# Minibinder mutations against nucleoid-associated protein H0W96_08960

The target was the bacterial nucleoid-associated protein H0W96_08960.

Target sequence: MPQPNMNQMMQQVQKMQKDMMAAQEQLANETVSSSAGGGMVTVTVTGDLVVKDIKIDPQAIDPEDPELLQDMVLAAVNEAIRQAQEMAANKMGGLTGGLDLGGLGGLGLGM

Starting binder: SDEEFRRRLERLKRFIPFILEINLALALQLVREAREMGYTEEEIEEEVEEFLQLARDLFLEVVREIMGGDEYDDEADDFKKRLRELVDKYR

Predicted complex (target, then binder):
């Protein structure tokens, strides 16, 4: 007959999956902000990668040079997204830190 | 085409690698422990299949919770197939 370890292992799987779902729900309510142009453009992104806000200093608005503003917005958005992805990865990585992966940690199963 | 559907799908895609890694690690631990207890390979295969079925069912619960529906049996069957392939490769 199946051993007691099967039930304990499945309970551990279930708990970790539940904790990951809760963490991801929390990420939707957490934000990061990044700026470009010395603070002229600030972008705020949630942990689930939704752009929530873009603030542009009026001094960044030059009708004679729209490409400068475009470059600042692009830089701020891309950096905010990178920071949000890092925040999400850190939160998810902490949830698996209690699991003994027994040498499987290098397999890169994020495929 | 629903933006909310795509958002939920992206959330699910971020989970799948972690779920696979967790279940693979524990399945391989089950195999190692069964071998140390002297189980035959036929008995080990019975334990692995039971584990895979339970893992499939728990994965299905996660998918339904994230996606907000009652379907997804095909996705859970695909997850079980992928997990089986990994277990067979590394056991």
């Amino acid at each position: 007959m199946p051993q007691p370890n099967m039930n304990q292992m499945m309970q551990q799987v279930q708990k970790m999956q539940k904790d990951m779902m809760a963490a991801q729900e929390q990420l939707a309510n957490e934000t990061v902000s990044s700026s470009a142009g010395g603070g002229m453009v600030t972008v705020t992104v949630t942990g689930d990668l939704v752009v929530k806000d873009i603030k542009i200093d009026p001094q960044a608005i030059d009708p004679e040079d729209p490409e400068l503003l475009q470059d600042m917005v692009l830089a701020a958005v891309n950096e905010a997204i990178r920071q949000a992805q890092e925040m999400a990865a850190n939160k998810m990585g902490g949830l698996t830190g209690g699991l003994d992966l027994g040498g499987l940690g290098g397999l890169g199963l994020g495929m | 085409s629903d933006e909310e559907f795509r958002r939920r799908l992206e959330r699910l895609k971020r989970f799948i690698p972690f779920i696979l890694e967790i279940n693979l690690a524990l399945a391989l631990q089950l195999v190692r422990e069964a071998r140390e207890m002297g189980y035959t390979e036929e008995e080990i295969e019975e334990e692995v299949e039971e584990f895979l079925q339970l893992a499939r069912d728990l994965f299905l619960e996660v998918v339904r919770e994230i996606m907000g529906g009652d379907e997804y049996d095909d996705e859970a069957d695909d997850f079980k197939k992928r997990l089986r392939e990994l277990v067979d490769k590394y056991r």

All structures and binding effects described here were predicted by computation, and none were measured.

## Ile22Trp

Binder Ile22, in helix 1, lay against target Met16 and Met20. With Ile22Trp installed, the mutant was predicted to be an inferior binder, so the parent sequence stayed. It could not be placed reliably on the target, perhaps because tryptophan was too bulky here.

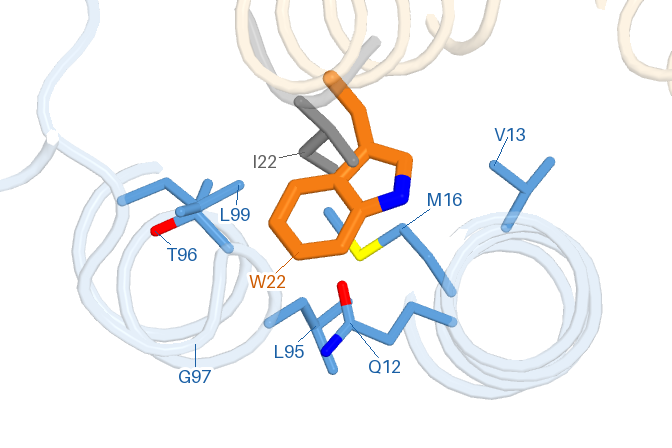
Ile22Trp, with the old side chain gray, the new one orange, and target residues including Val13, Met16 and Leu99 blue. These views use one predicted model apiece and draw its polar contacts as dashes; the discussion ignores those that don't recur across predictions.

## Tyr39Phe and Phe51Val

Binder loop residue Tyr39 touched target Gln3, while Phe51 in helix 2 met target Met6 and Met10. In the prediction, Tyr39Phe with Phe51Val seemed to hurt binding, and both were dropped. No dependable complex emerged to show whether the missing hydroxyl or the missing ring mattered.

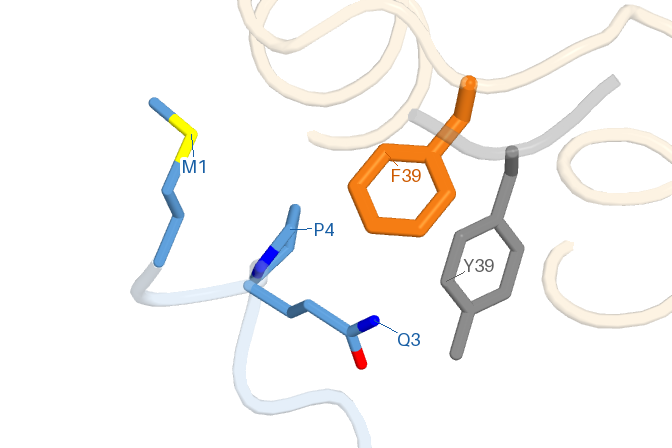
Tyr39Phe beside target Met1, Gln3 and Pro4.

## Glu21Lys and Ile22Val

In binder helix 1, Glu21 contacted target Leu101 and Leu109, and Ile22 target Met16 and Met20. When Glu21Lys and Ile22Val were introduced, the computed verdict was improvement, and this became the parent sequence. Lys21 added target Met111, while Val22 sat against target Val13, Met16 and Leu99. A better hydrophobic fit may have helped, though neither mutation was tested alone.

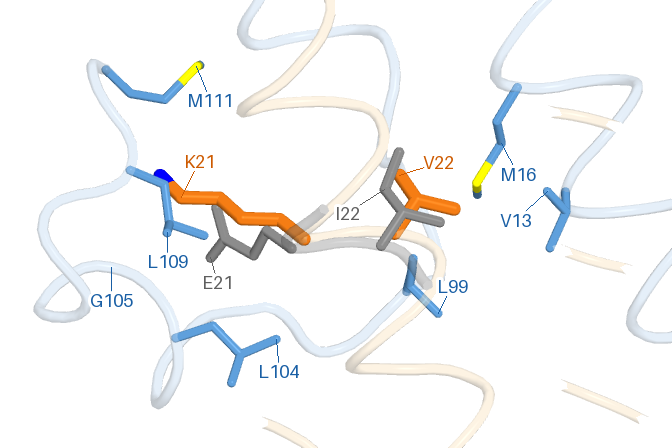
Glu21Lys and Ile22Val among target Val13, Met16, Leu99, Leu109 and Met111.

## Glu33Thr and Glu50Trp

Binder Glu33 (helix 1) grazed target Asn5 and Met9, and Glu50 (helix 2) rested on target Met6. With Glu33Thr and Glu50Trp installed, the binder was predicted to be far inferior and was discarded. Its placement was uncertain, so crowding by tryptophan or loss of negative charge could only be suspected.

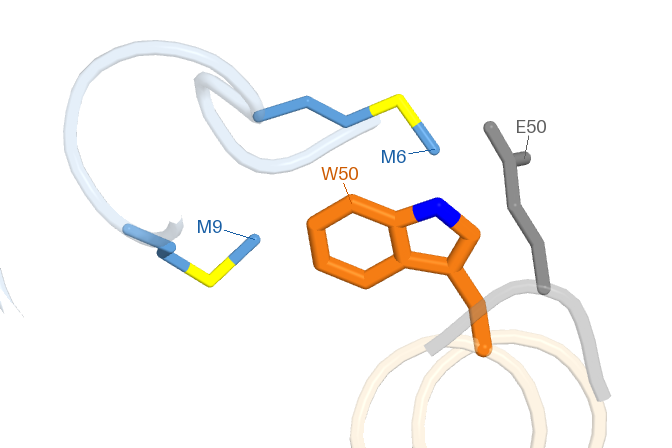
Glu50Trp near target Met6 and Met9.

## Asn23Ser and Met37Glu

In binder helix 1, Asn23 touched target Val13, and Met37 covered target Pro2, Gln3 and Pro4. Asn23Ser with Met37Glu seemed to hurt modelled binding and was not kept. Ser23 hardly reached target Val13, and Glu37 met only target Met1. Either shortening one side chain or charging the other could have weakened the packing.

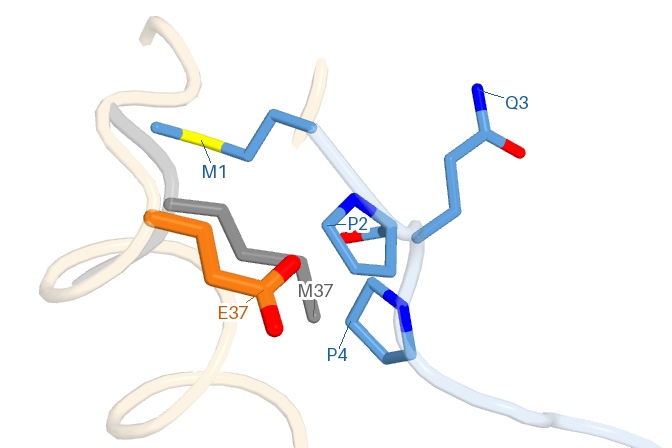
Met37Glu alongside target Met1, Pro2, Gln3 and Pro4.

## Glu50Leu and Leu54Trp

Binder Glu50 and Leu54, in helix 2, both contacted target Met6, with Leu54 also reaching target Met10. Once Glu50Leu and Leu54Trp went in, the predicted verdict was severe impairment, leaving the parent sequence unchanged. No trustworthy arrangement was found. Possibly the tryptophan did not fit, or the glutamate was needed.

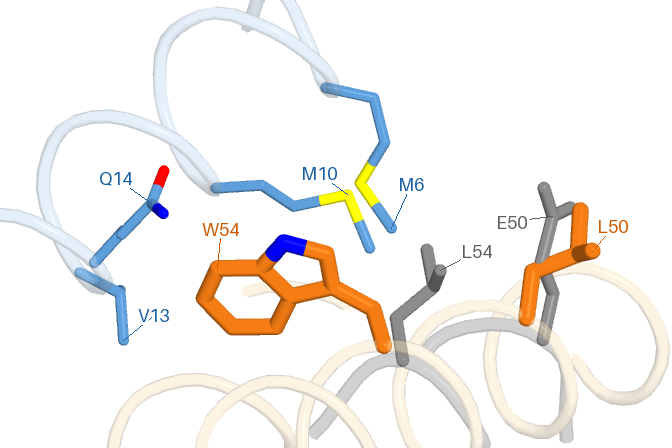
Glu50Leu and Leu54Trp facing target Met6, Met10, Val13 and Gln14.

## Ile19Met

Binder Ile19, in helix 1, touched target Gln17 and Met20. With Ile19Met installed, the mutant was a superior binder by prediction and was carried forward. Met19 contacted target Met16 and Gln17, and binder Arg32 gained a salt bridge to target Asp100. A flexible, unbranched side chain probably settled more easily against the target helix.

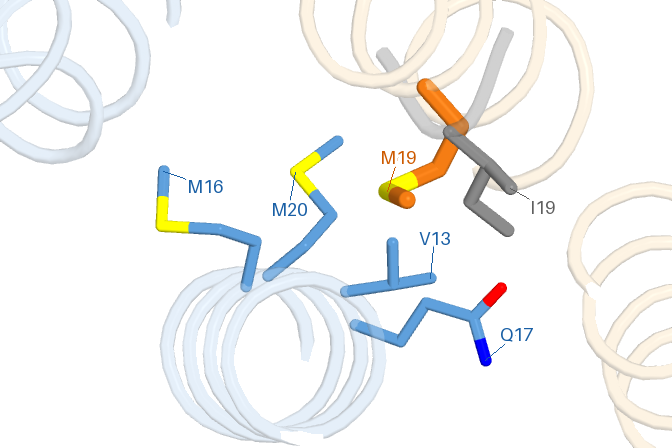
Ile19Met with target Val13, Met16, Gln17 and Met20.

## Val62Gly

Binder Val62, in helix 2, leaned on target Gln17 and Met21. Val62Gly seemed to help computed binding and joined the parent sequence. Gly62 only skimmed those residues, but binder Val22 and Asn23 picked up target Val13, and binder Lys21 regained target Leu109. Glycine usually destabilizes helices, but removing bulk may have let helix 1 seat better.

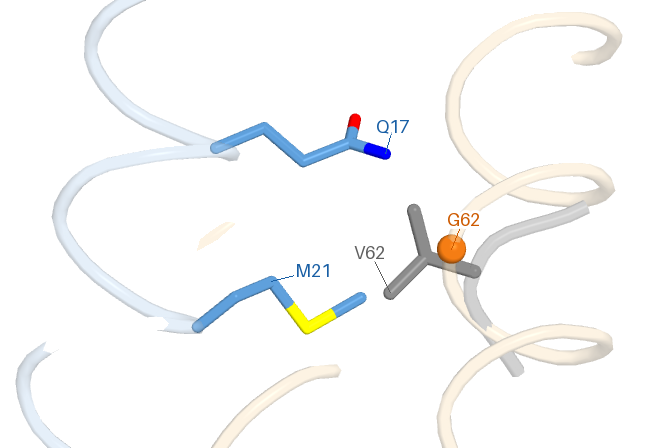
Val62Gly opposite target Gln17 and Met21.

## Phe51Tyr and Leu58Tyr

In binder helix 2, Phe51 touched target Met10, while Leu58 contacted target Met10, Val13 and Gln14 and hydrogen-bonded through its backbone to target Gln17. For Phe51Tyr with Leu58Tyr, the predicted verdict was major impairment, and the pair was rejected. Tyr51 added target Val13, but Tyr58 touched only target Gln17. The larger, more polar ring may not have fitted the leucine's place, although its effect was not isolated.

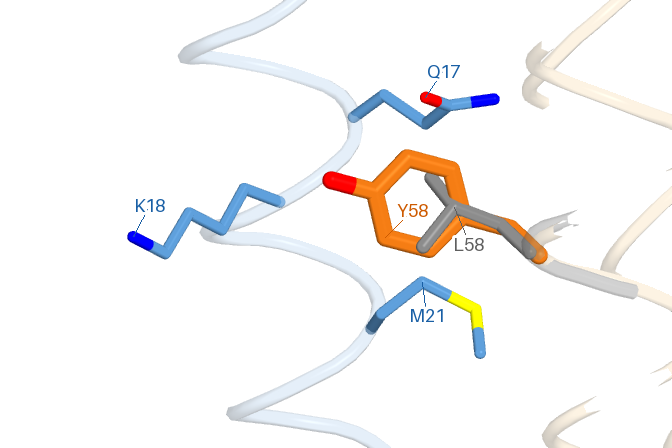
Leu58Tyr near target Gln17, Lys18 and Met21, with the old binder overlaid on the new pose.

## Glu10Val

Binder Glu10, in helix 1, brushed target Leu49. With Glu10Val installed, the binder was predicted to be inferior, and the parent sequence stood. The pose shifted, Val10 only grazed target Val50, and binder Arg11 replaced Arg7 against target Asp48 and Val50. That rearrangement apparently offered the valine little hydrophobic contact.

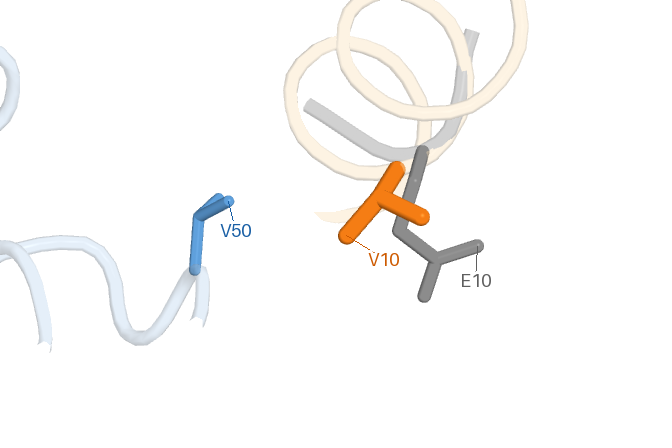
Glu10Val near target Val50, with the old binder overlaid on the new pose.

## Lys21Val

Binder Lys21, in helix 1, lay against target Leu109. Lys21Val seemed binding-neutral in the prediction and was not adopted. Val21 contacted target Leu109 and Met111, suggesting that a nonpolar side chain served here without any positive charge.

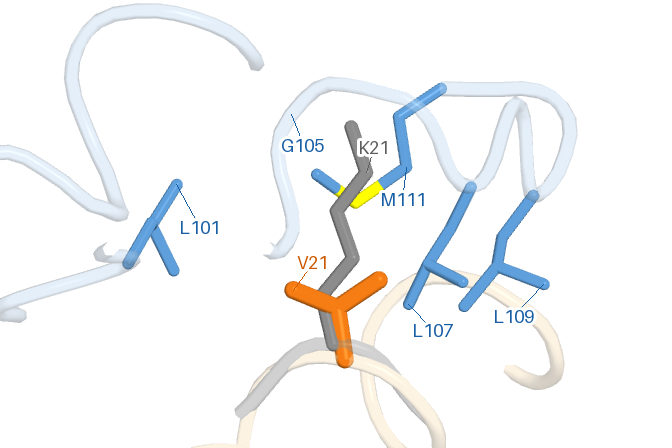
Lys21Val among target Leu101, Leu107, Leu109 and Met111.

## Glu10Val and Tyr90Phe

Binder Glu10 (helix 1) lightly touched target Leu49, and Tyr90 (helix 3) rested on target Leu107. When Glu10Val and Tyr90Phe were introduced together, the computed verdict was improvement, and both entered the parent sequence.

Val10 now nestled against target Leu49, and Phe90 kept target Leu107. Binder Arg11 gained a salt bridge to target Asp48, and binder Arg14 reached target Met92 and the Gly47 backbone. Since Glu10Val alone had fared worse, Tyr90Phe made the difference in this pairing. Phenylalanine may suit a leucine neighbor better, but its unchanged contact did not explain the reversal.

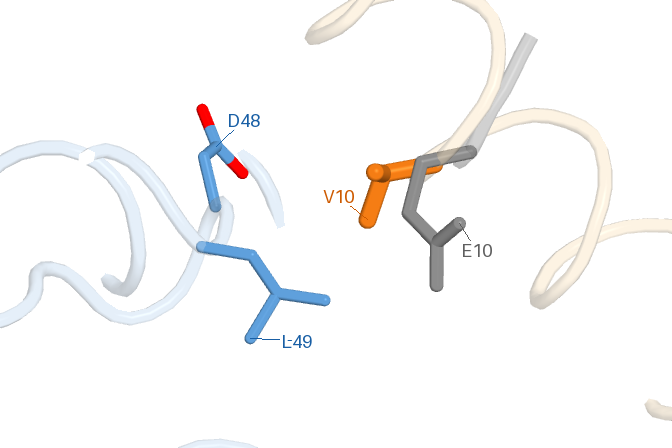
Glu10Val beside target Asp48 and Leu49.

## Arg32Lys

Binder Arg32, in helix 1, now made only glancing contact with target Asp100. With Arg32Lys installed, the mutant was predicted to be an equivalent binder and was set aside. Lys32 had no consistent target partner, so the arginine's contact had probably contributed little.

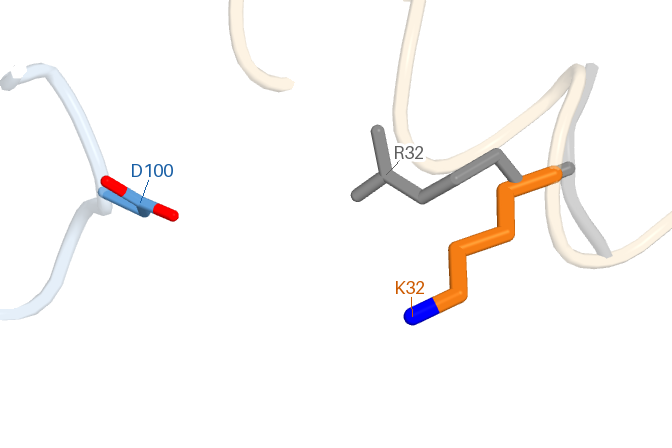
Arg32Lys near target Asp100.

## Arg14Phe

Binder Arg14, in helix 1, hydrogen-bonded to the target's Gln85 and Gly47 backbone and lay along its Met92. Arg14Phe seemed to hurt predicted binding, so arginine stayed. Phe14 touched only target Ala88, and binder Arg11 lost its salt bridges to target Glu25 and Asp48. The ring likely could not compensate for those polar interactions.

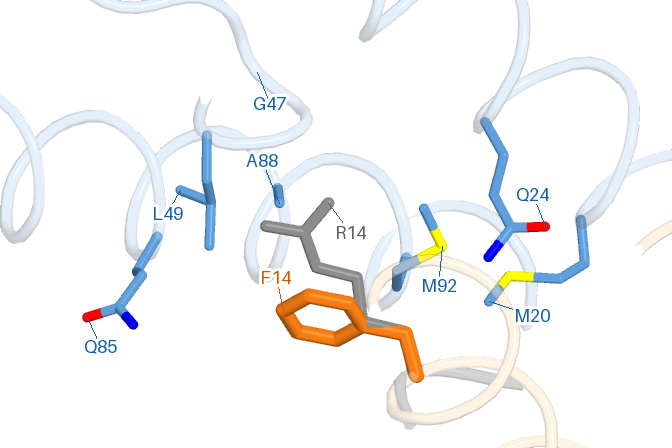
Arg14Phe amid target Gly47, Gln85, Ala88 and Met92.

## Arg7Lys

Binder Arg7, in helix 1, formed a salt bridge with target Asp48 and touched target Val50. When Arg7Lys was introduced, the modelled verdict was no change, and the parent sequence was retained. Lys7 contacted both residues without the salt bridge, so a long, positive side chain may have been enough.

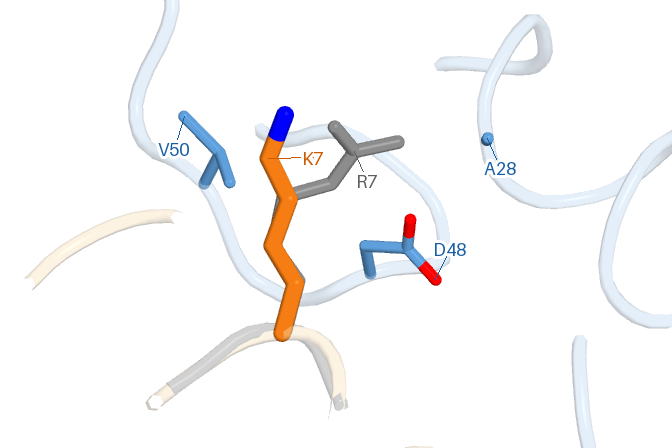
Arg7Lys with target Ala28, Asp48 and Val50.

## Glu47Leu

Binder Glu47, in helix 2, contacted target Met6. With Glu47Leu installed, the binder was predicted to be far inferior and was dropped. Leu47 added target Met10, but the pose moved, separating binder Arg7 and Val10 from target Asp48, Leu49 and Val50. Those distant losses probably outweighed the local gain.

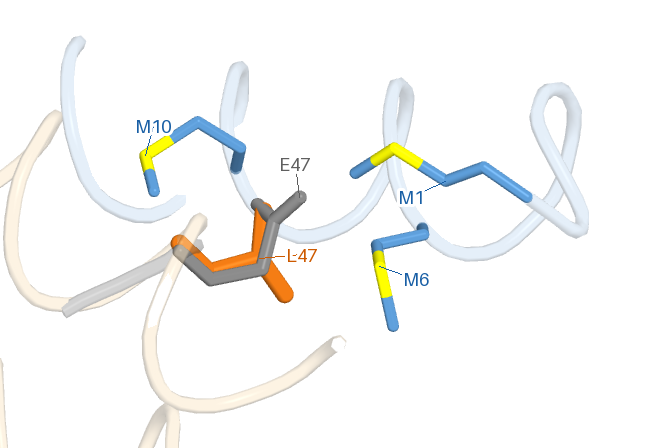
Glu47Leu near target Met1, Met6 and Met10, with the old binder overlaid on the new pose.

## Phe18Ile and Tyr39Asn

Binder Phe18, in helix 1, sat among target Met16, Met20, Leu95, Thr96 and Met111. Binder loop residue Tyr39 touched target Met1 and Pro4 and hydrogen-bonded to the target's Pro2 backbone. Phe18Ile with Tyr39Asn seemed to hurt computed binding, and neither was kept. Ile18 reached just target Met20 and Met92, and Asn39 scarcely met target Pro2. Losing either aromatic ring could have been responsible.

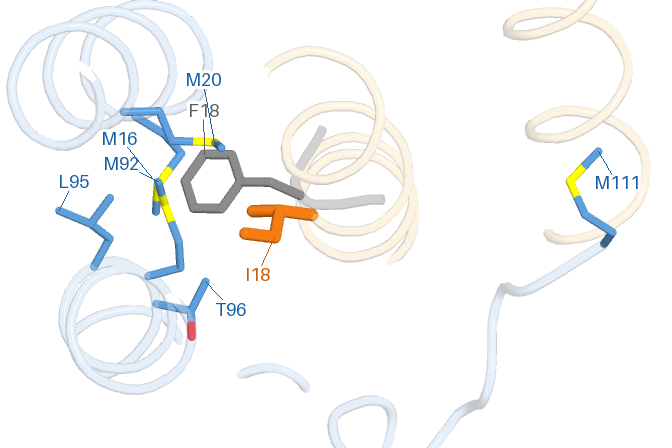
Phe18Ile among target Met16, Met20, Met92, Leu95 and Met111.

## Glu33Val

Binder Glu33, in helix 1, skirted target Pro4, Asn5 and Met9. When Glu33Val went in, the predicted verdict was severe impairment, so glutamate remained. Val33 settled on target Met9, but the binder shifted, and its Arg7 and Val10 left the target's Asp48 to Val50 loop. As with Glu47Leu, new hydrophobic surface may have favored a poorer alignment.

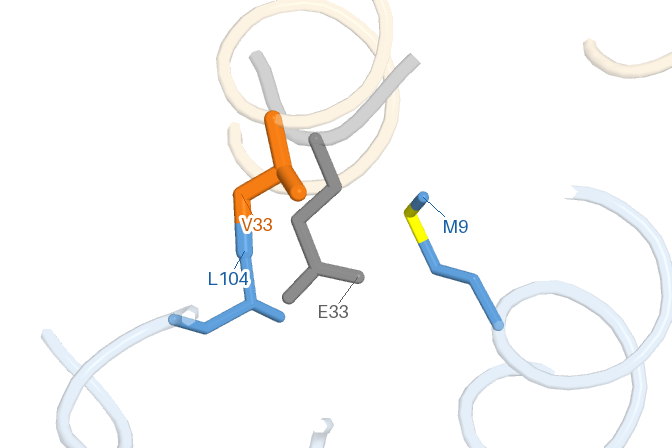
Glu33Val with target Met9 and Leu104, with the old binder overlaid on the new pose.

## Phe51Met

Binder Phe51, in helix 2, touched target Met10. Phe51Met seemed binding-neutral by prediction and was not carried forward. Met51 reached target Met6, Met9 and Met10, while binder Leu28 lost target Leu104 and binder Leu30 lost target Met6. The gains and losses plausibly cancelled out.

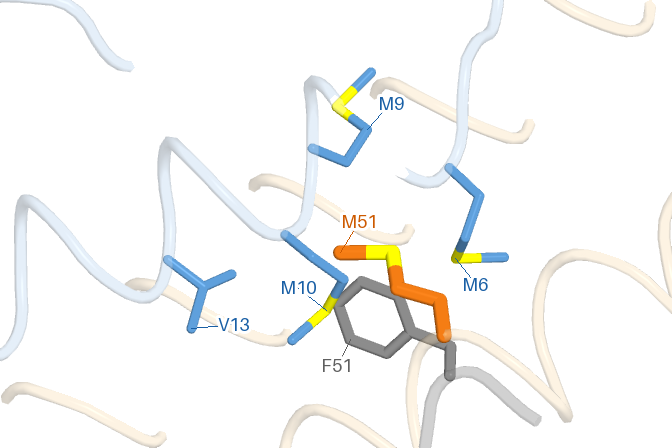
Phe51Met facing target Met6, Met9, Met10 and Val13.

## The final binder and what the target wants

The best design carried Glu10Val, Ile19Met, Glu21Lys, Ile22Val, Val62Gly and Tyr90Phe. It was predicted to bind far better than the start, with a confidently modelled interface.

Final binder: SDEEFRRRLVRLKRFIPFMLKVNLALALQLVREAREMGYTEEEIEEEVEEFLQLARDLFLEGVREIMGGDEYDDEADDFKKRLRELVDKFR

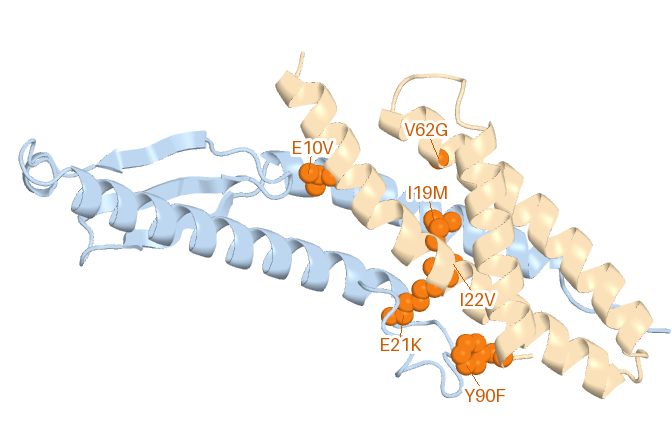
The final complex, with the target pale blue, the binder pale orange and the mutated side chains as orange spheres.

The predictions favored a closely fitted hydrophobic face against the target's methionines and leucines. On the binder, it centered on aromatic Phe18, flexible Met19 and small Val22, supported by Phe15, Leu26, Leu54, Leu58 and Phe90. Met37 and Tyr39 covered the target's N-terminus. Binder position 51 accepted phenylalanine or methionine, 21 accepted lysine or valine, and 62 did better as glycine than as valine.

Near the target's Gly47 to Val50 loop, the predictions favored a positive residue at binder position 7, salt bridges from Arg11 and hydrogen bonds from Arg14, with Val10 favored only alongside Phe90. They argued against tryptophan at binder position 22, phenylalanine at 14, and hydrophobic replacements for Glu33 or Glu47. Large aromatics at 50, 54 and 58 also looked worth avoiding, though that evidence came only from paired mutations.